A nanobody against ketosteroid isomerase, examined one swap at a time

The target was ketosteroid isomerase, a bacterial enzyme, and the binder was a nanobody, a single-domain antibody fragment. Every structure and binding outcome here was computed from predicted complexes; none has been measured. Residues are numbered sequentially along each chain, not by an antibody scheme.

Target sequence: MRPMDQQTGIAENKQVVLDFYAAGERGDMDSCLALLADDVTWTNIGTTRFSGTYAGKQAVVEQLLGPLFGLLKEGIASTLESLVAEGDMVVALTRGRAETLDGRPYNNSYCQVMRIRNGQIAAVREYFDTALTNDVFGPG

Starting nanobody: EVQLVESGGGLVQAGGSLRLFCAASGFGISGSLMAWLRQAPGKRREWVALILNEEMIYYADSVKDRFTISRDNAKNTVSLQMNSLKPEDTAIYFCARLPLFGRALWGQGTQVTVSS

Modelled complex:
Amino acid sequence: MRPMDQQTGIAENKQVVLDFYAAGERGDMDSCLALLADDVTWTNIGTTRFSGTYAGKQAVVEQLLGPLFGLLKEGIASTLESLVAEGDMVVALTRGRAETLDGRPYNNSYCQVMRIRNGQIAAVREYFDTALTNDVFGPG
Amino acid sequence: EVQLVESGGGLVQAGGSLRLFCAASGFGISGSLMAWLRQAPGKRREWVALILNEEMIYYADSVKDRFTISRDNAKNTVSLQMNSLKPEDTAIYFCARLPLFGRALWGQGTQVTVSS
Repeated sequence: MRPMDQQTGIAENKQVVLDFYAAGERGDMDSCLALLADDVTWTNIGTTRFSGTYAGKQAVVEQLLGPLFGLLKEGIASTLESLVAEGDMVVALTRGRAETLDGRPYNNSYCQVMRIRNGQIAAVREYFDTALTNDVFGPG
Repeated sequence: EVQLVESGGGLVQAGGSLRLFCAASGFGISGSLMAWLRQAPGKRREWVALILNEEMIYYADSVKDRFTISRDNAKNTVSLQMNSLKPEDTAIYFCARLPLFGRALWGQGTQVTVSS
């Protein structure tokens, strides 16, 4: 591996994450899930009702997304604020804006640490304000 | 203008069947995570069924083996076949396009009432 290949590799890893957010923004779930490895793990930190590790694309869709949309008015509008990368890791800082069905705001901040493998996201560890989550939705 | 319009709701006896339809316009449903959710009076909205493709179809435990979600990409429709209906299935049923993040697209809903 040469220095140019390493720098190109970081740029390519960032692009995987940018493509992931762009696909999500346009509602293209096929492209979003194609950018996840089949054995992806998605970990939400803490002890909230959404916390834990979701293993595989099926778990992310069925166990996280389905229940979440039952509690929110229209979902979470996400803004990507910055992206930092080193090696095979990409860190995304995002802000969410959401509203519960009864009108309570849920505006969390997220740090998503993603490991990239073979042009796909193999792991996501998501850090966020768990105190806000428990306040809005109750503890897990 | 993107839009989802549900139809097929109505009054049915317990043990009966209904088929709901959701027509999409302004976007193609191919590649989208499509869903049925429902909201009973005084209850939180709950997901019922999700479909991305033939290999990624999911059902809430309360409806497994009774409801079947399907889609027709050529007609740009999603449907929900509901069998063995129970009074507890009484709700407004919504069709939705669910993103991984961002805003979902919702239909206006169709009422299903199951009498005992």

In the starting model, the nanobody sat on a largely apolar patch of the enzyme edged with charge. In its third loop (CDR3), Leu98 and Pro99 lay against target Phe69, Leu100 reached target Phe20, Met29, Cys32 and Leu65, and Arg103 paired with target Glu74. Leu33 in CDR1 and Leu50, Leu52, Met56 and Tyr58 in CDR2 covered the region around target Met29, Leu33 and Val61. The framework took part too: Leu37 met Phe69, Trp47 met Glu62, Gly66 and Pro67, and the Arg45 side chain hydrogen-bonded to the backbone of Leu72 and Lys73. This was the first baseline.

The first candidate carried F101I, in CDR3. Phe101 had rested against target Phe20, Tyr21 and Gly24. Predicted binding strength seemed about level with the baseline, which stayed as it was. Ile101 kept Phe20 and Tyr21 but lost Gly24. A smaller apolar side chain probably served nearly as well on this apolar surface.

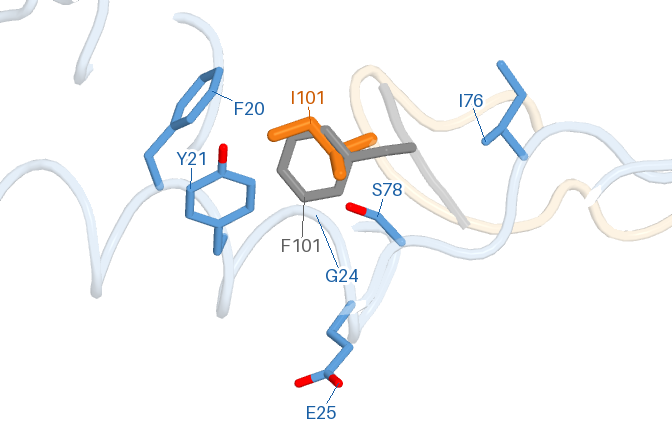
F101I, with the old side chain in gray, the new one in orange and target residues, including Phe20, Tyr21 and Gly24, in blue. In every panel, a dashed line is a polar contact in that particular model; the text goes by what most predictions agree on, which may be fewer bonds.

The next candidate paired M56N in CDR2 with R103P in CDR3. Met56 had touched target Leu33 and Lys57, while Arg103 had formed its salt bridge with Glu74. Computed affinity was greatly diminished versus the baseline, which was kept. Neither new residue could be placed reliably, so no replacement contacts can be read. Losing the charge pair may have contributed, but the two swaps cannot be separated.

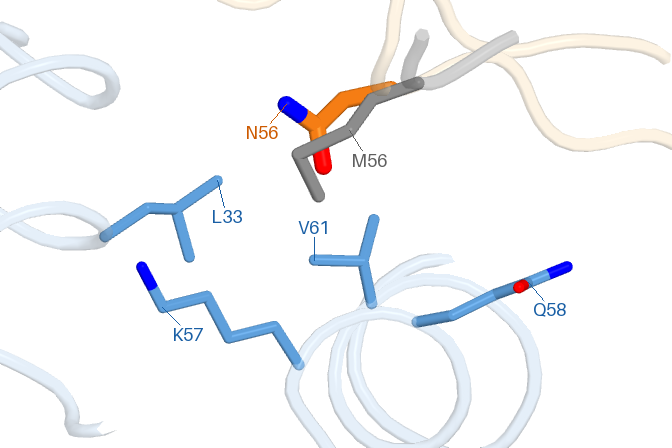
M56N beside target Leu33, Lys57, Gln58 and Val61.

L33K came next, tested alone in CDR1. Leu33 had sat against target Met29 and Val61, both apolar. With Lys33 in place, predicted binding fell steeply, and the baseline was unchanged. The model gave no dependable position for the lysine. The likely reason is that a charged side chain suits this greasy spot poorly.

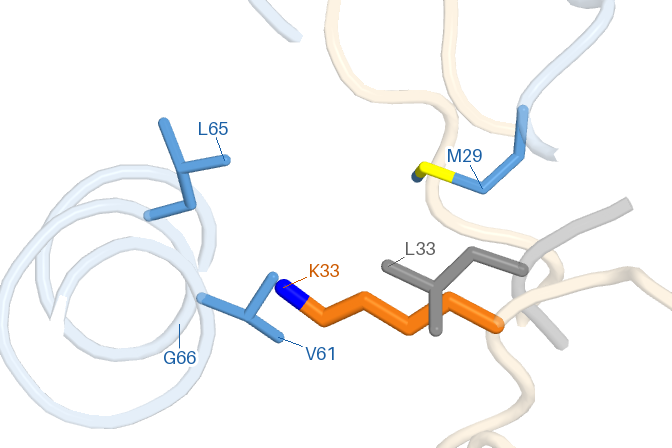
L33K beside target Met29, Val61, Leu65 and Gly66.

Another candidate combined G31P in CDR1 with L52I in CDR2. The backbone of Gly31 had hydrogen-bonded to target Met29 and Asp30, and Leu52 had rested on Met29. Relative to the baseline, modelled binding deteriorated, and neither swap was carried forward. Pro31 kept only the Met29 hydrogen bond. Ile52 touched Met29, Leu33 and Val61, but Arg45 lost its hydrogen bonds to the Leu72 and Lys73 backbone. Those losses may outweigh the added contacts, though the pair leaves the cause shared.

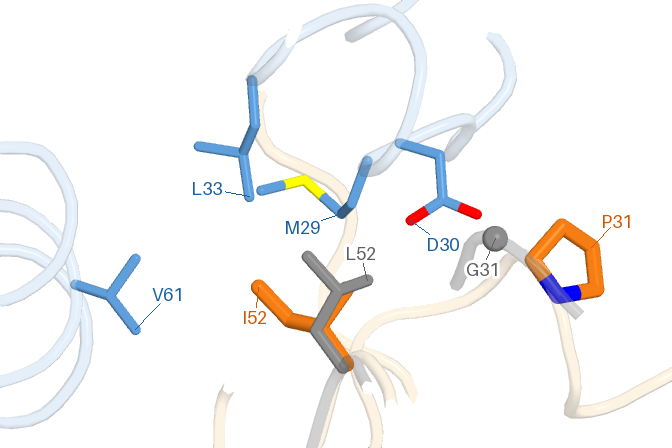
G31P and L52I near target Met29, Asp30, Leu33 and Val61.

R103L was then tried alone. As before, Arg103 had been held by its salt bridge to target Glu74. With leucine there, the overall complex was predicted to be more tightly bound, and this design became the new baseline. Leu103 lay against Glu74, Gly75 and Ala77. Apolar contact, notably with Ala77, apparently repaid the lost charge pair.

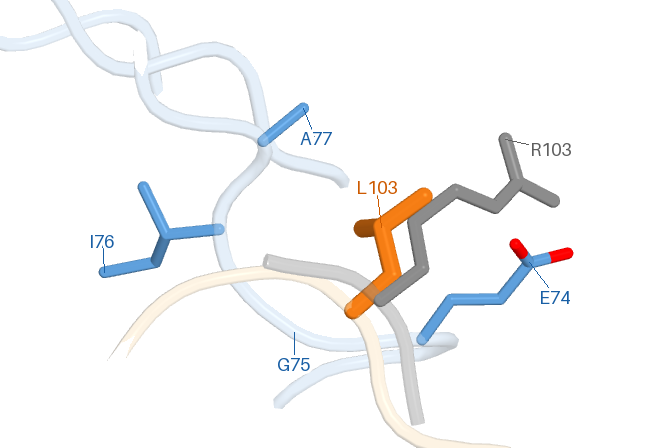
R103L beside target Glu74, Gly75, Ile76 and Ala77.

The next candidate had G31R in CDR1, where the glycine offered only backbone hydrogen bonds to target Met29 and Asp30. Predicted binding strength seemed about level with the baseline, which did not change. Arg31 kept both hydrogen bonds and added a salt bridge to target Asp28, contact with Asp30 and a hydrogen bond to Ser31. The charges match, but water may already satisfy them, leaving little net gain.

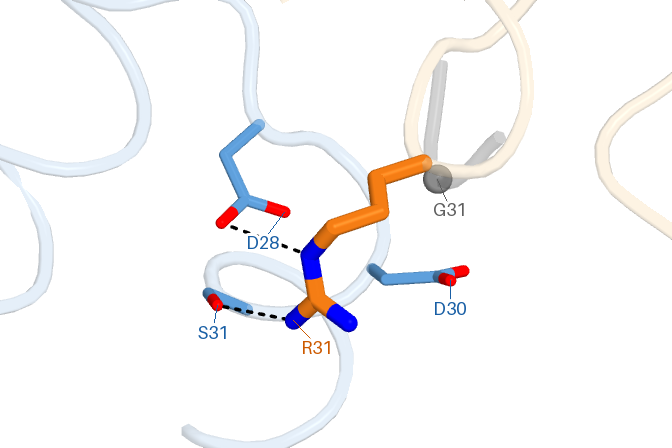
G31R beside target Asp28, Asp30 and Ser31.

Three swaps followed together: Y58W in CDR2, and P99A and G102T in CDR3. Tyr58 had covered target Gln58, Val61 and Glu62, Pro99 had met Phe69, and the Gly102 backbone had hydrogen-bonded to Ile76. Computed affinity improved over the baseline, and all three were carried forward. Trp58 kept its neighbors and added a side-chain hydrogen bond to the Gln58 backbone. Ala99 made only slight contacts, Thr102 met Glu25, and Phe101 gained Ser78. The larger aromatic at 58 may have helped, but credit cannot be divided among swaps made together.

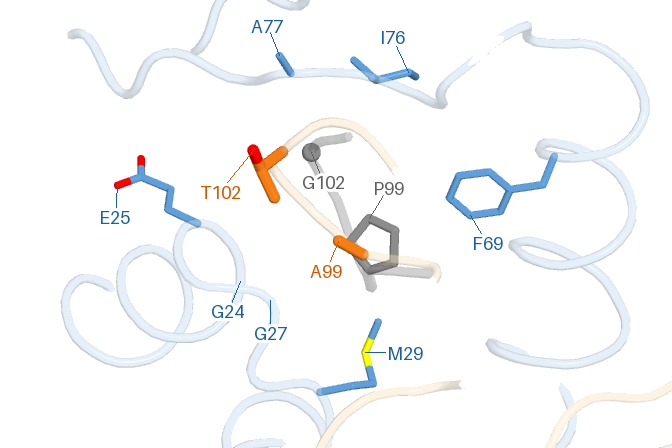
G102T and P99A near target Gly24, Glu25, Met29, Phe69 and Ile76.

L52V was tested alone in CDR2. In the current baseline, Leu52 touched target Met29 and Asp30. With Val52 in place, predicted binding stayed about level, and leucine remained. Valine touched Asp30 and Leu33 instead, while binder Asn53 gained a hydrogen bond to Asp30. These changes probably offset the lost Met29 contact.

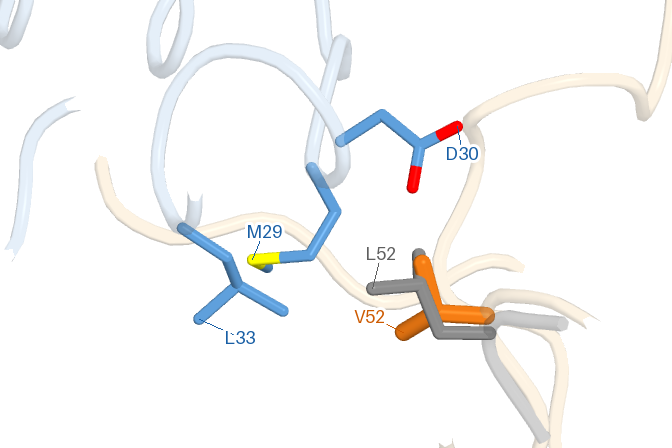
L52V beside target Met29, Asp30 and Leu33.

Another candidate changed CDR3 at three places: R97K, A99L and F101P. Arg97 and Ala99 had made only light contacts, the former with target Arg26 and Gly27. Phe101 had covered Phe20, Tyr21, Gly24 and Ser78, with a backbone hydrogen bond to Ser78. Relative to the baseline, modelled binding deteriorated badly, and the baseline stood. None of the new residues had a trustworthy position. Proline removes the aromatic surface at 101, a plausible part of the loss, but the swaps came together.

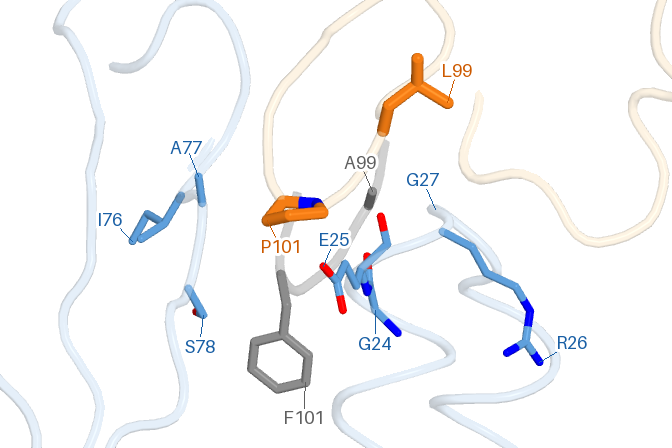
F101P and A99L near target Gly24, Glu25, Gly27, Ile76 and Ser78.

G31K, L98W and F101N were then combined. Gly31 had its backbone hydrogen bonds to target Met29 and Asp30, Leu98 lay on Phe69, and Phe101 held the contacts just described. With these swaps, the overall complex was predicted to be far more loosely bound, and none was kept. Again the new residues could not be located with confidence. Polar asparagine is a likely poor match for the apolar surface at 101, though its share of the loss is unknown.

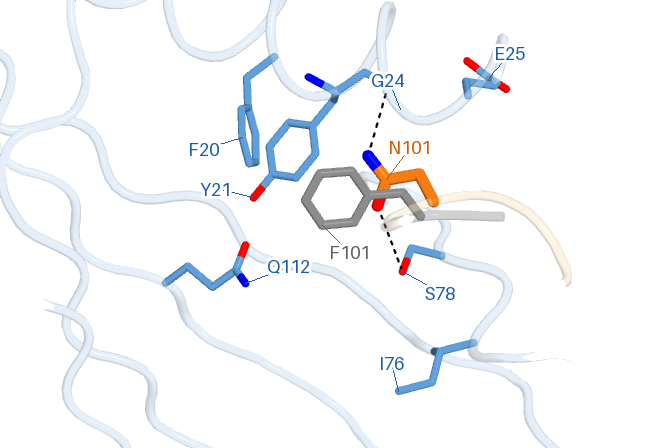
F101N beside target Phe20, Tyr21, Gly24, Ile76 and Ser78.

The following candidate joined M56W in CDR2 to T102I in CDR3. Met56 had only grazed target Leu33, and Thr102 had touched Glu25. Predicted binding strength seemed far lower than the baseline's, which was retained. Trp56 gained fuller contact with Leu33 and Lys57, and Ile102 still met Glu25. However, Leu37 lost Phe69, and Trp47 lost Glu62 and Pro67. The bulk of Trp56 may have disturbed the framework's fit, but T102I could also be involved.

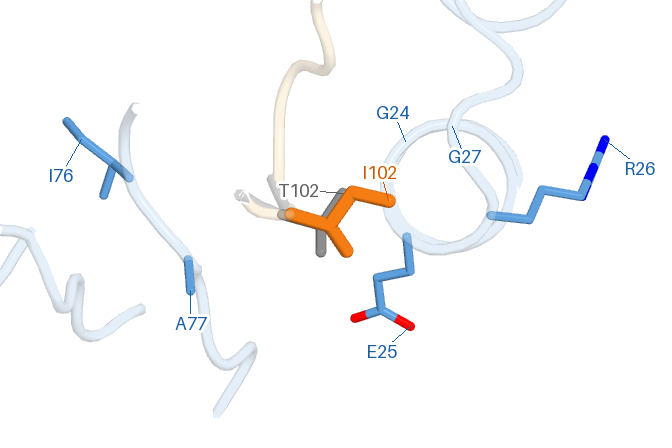
T102I beside target Gly24, Glu25, Gly27, Ile76 and Ala77.

Next came W58Y, T102G and L103P. Trp58 had covered target Gln58, Val61 and Glu62 and hydrogen-bonded to the Gln58 backbone; Thr102 had met Glu25, and Leu103 had met Glu74 and Ala77. Computed affinity was greatly diminished versus the baseline, so all three were dropped. Tyr58 lost the hydrogen bond, Gly102 regained a backbone one to Ile76, and Pro103 made only slight contact with Glu74. Less apolar contact at 103 may explain part of the drop.

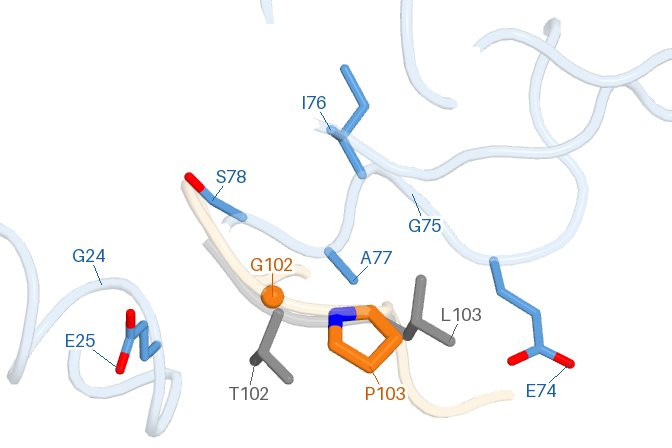
T102G and L103P near target Glu25, Glu74, Gly75, Ile76 and Ala77.

T102D tested position 102 alone, where threonine had sat against target Glu25. With Asp102 in place, predicted binding fell sharply, and threonine stayed. Aspartate still touched Glu25, and its backbone hydrogen-bonded to Ile76. Putting one negative charge beside another is the likely problem, since the contacts themselves were not lost.

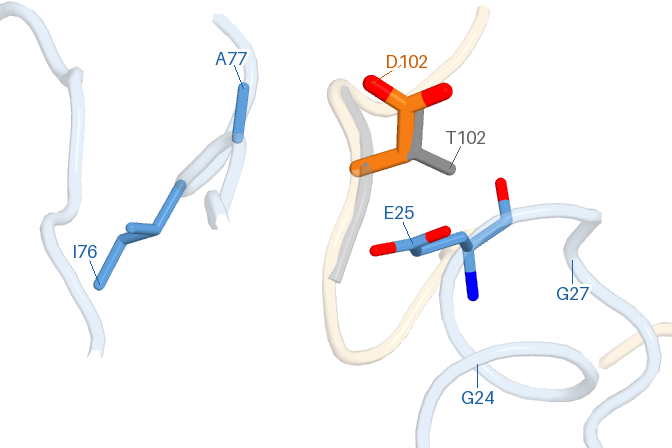
T102D beside target Gly24, Glu25, Gly27, Ile76 and Ala77.

I29F and S30I came together in CDR1. Neither Ile29 nor Ser30 had a steady contact with the target. Relative to the baseline, modelled binding improved, and both swaps were carried forward. Phe29 and Ile30 did not reach the target either, so the contacts do not explain the gain. It may come through the loop's own shape, and it belongs to the pair.

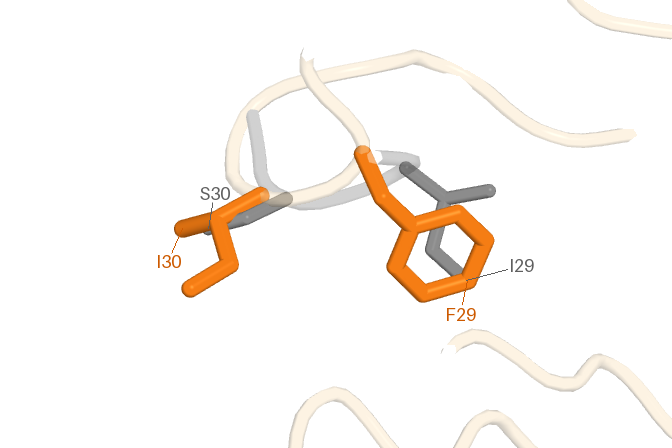
I29F and S30I, with no target residue close enough to be drawn.

Another candidate carried S32V in CDR1 with L98I and F101R in CDR3. Ser32 had brushed target Gly27, Leu98 had met Phe69, and Phe101 had covered Phe20, Tyr21, Gly24 and Ser78. With these swaps, the overall complex was predicted to be much more loosely bound, and the baseline held. Arg101 formed a salt bridge with Glu25 and several hydrogen bonds, but lost Phe20. Elsewhere, Leu37 lost Phe69. New polar contacts evidently did not make up for the combined losses.

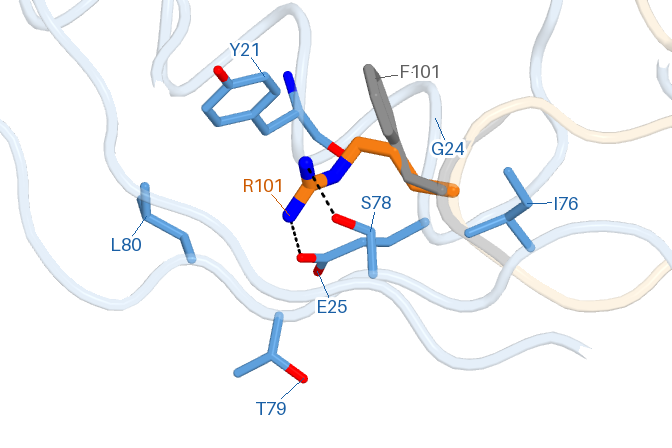
F101R beside target Tyr21, Gly24, Glu25, Ile76 and Ser78.

S32N, L33F and A99L were grouped next. Ser32 had brushed target Gly27, Leu33 had rested on Met29, and Ala99 had made light contacts that included Met29 and Phe69. Predicted binding strength seemed far lower than the baseline's, and nothing was carried forward. No new residue was placed reliably. Larger side chains at 33 and 99 may simply not fit, but the swaps were never separated.

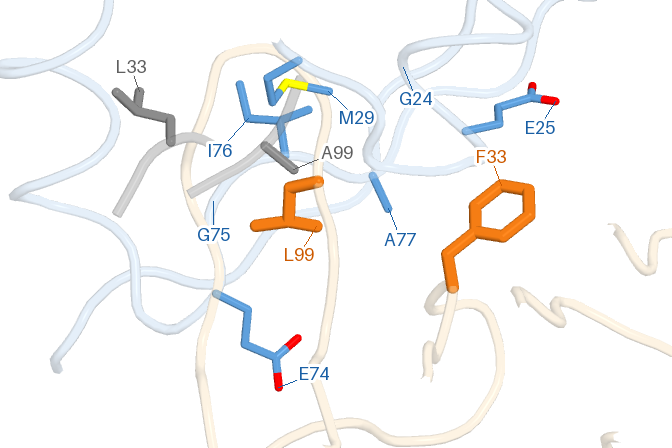
A99L and L33F near target Gly24, Glu25, Met29, Glu74 and Ile76.

A further candidate combined L52I, T102Y and A104T. Leu52 had touched target Met29 and Asp30; Thr102 had met Glu25 and hydrogen-bonded through its backbone to Ile76; Ala104 had met Phe69 and hydrogen-bonded through its backbone to Glu74. Computed affinity was greatly diminished versus the baseline, which therefore stood. Tyr102 turned to Glu74, Ile76 and Ala77, but Thr104 lost its target contacts, and Leu37 lost Phe69. The bulkier residues may have loosened the close fit around Phe69, with no single swap identifiable as the cause.

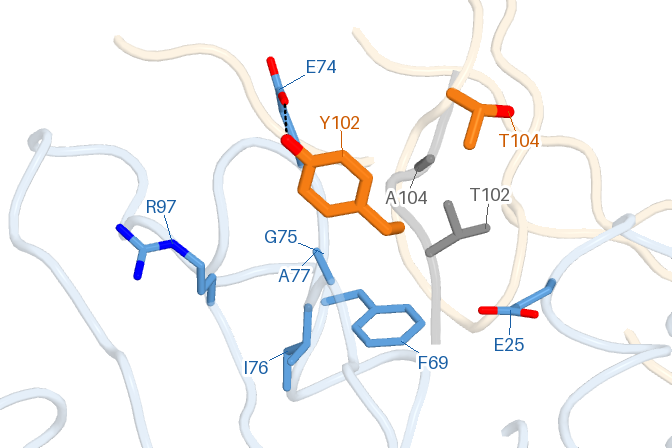
T102Y and A104T near target Glu25, Phe69, Glu74, Ile76 and Ala77.

The overall best was therefore the design with R103L, Y58W, P99A, G102T, I29F and S30I, predicted to bind far better than the start.

Final nanobody: EVQLVESGGGLVQAGGSLRLFCAASGFGFIGSLMAWLRQAPGKRREWVALILNEEMIWYADSVKDRFTISRDNAKNTVSLQMNSLKPEDTAIYFCARLALFTLALWGQGTQVTVSS

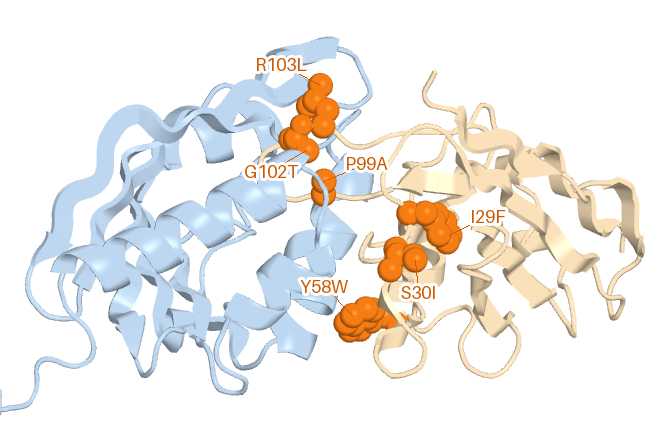
The whole final complex, target in pale blue and binder in pale orange, with side chains that differ from the start as orange spheres.

Taken together, the predictions favor a binder that covers this enzyme's apolar patch with well-fitted apolar side chains. Position 33 wants leucine; lysine alone was costly there. Position 103 favors leucine over arginine, even beside Glu74. Position 101 favors an apolar side chain: phenylalanine and isoleucine were about equal, while proline, asparagine and arginine appeared only in losing groups. Position 52 tolerates leucine or valine. At 102, threonine belonged to an improved group, and aspartate beside Glu25 is best avoided. Tryptophan at 58 and alanine at 99 look favorable, with credit shared. Leu98, Leu100 and Ala104 sit close to the target, as do framework residues Leu37, Arg45 and Trp47; Leu100 and those framework residues were never varied, so their importance is inferred from contacts alone. At 31, added charge brought no clear gain, and the backbone hydrogen bonds are probably worth keeping. Finally, the gain from Phe29 and Ile30 is a reminder that residues away from the interface can matter for reasons the contacts do not show.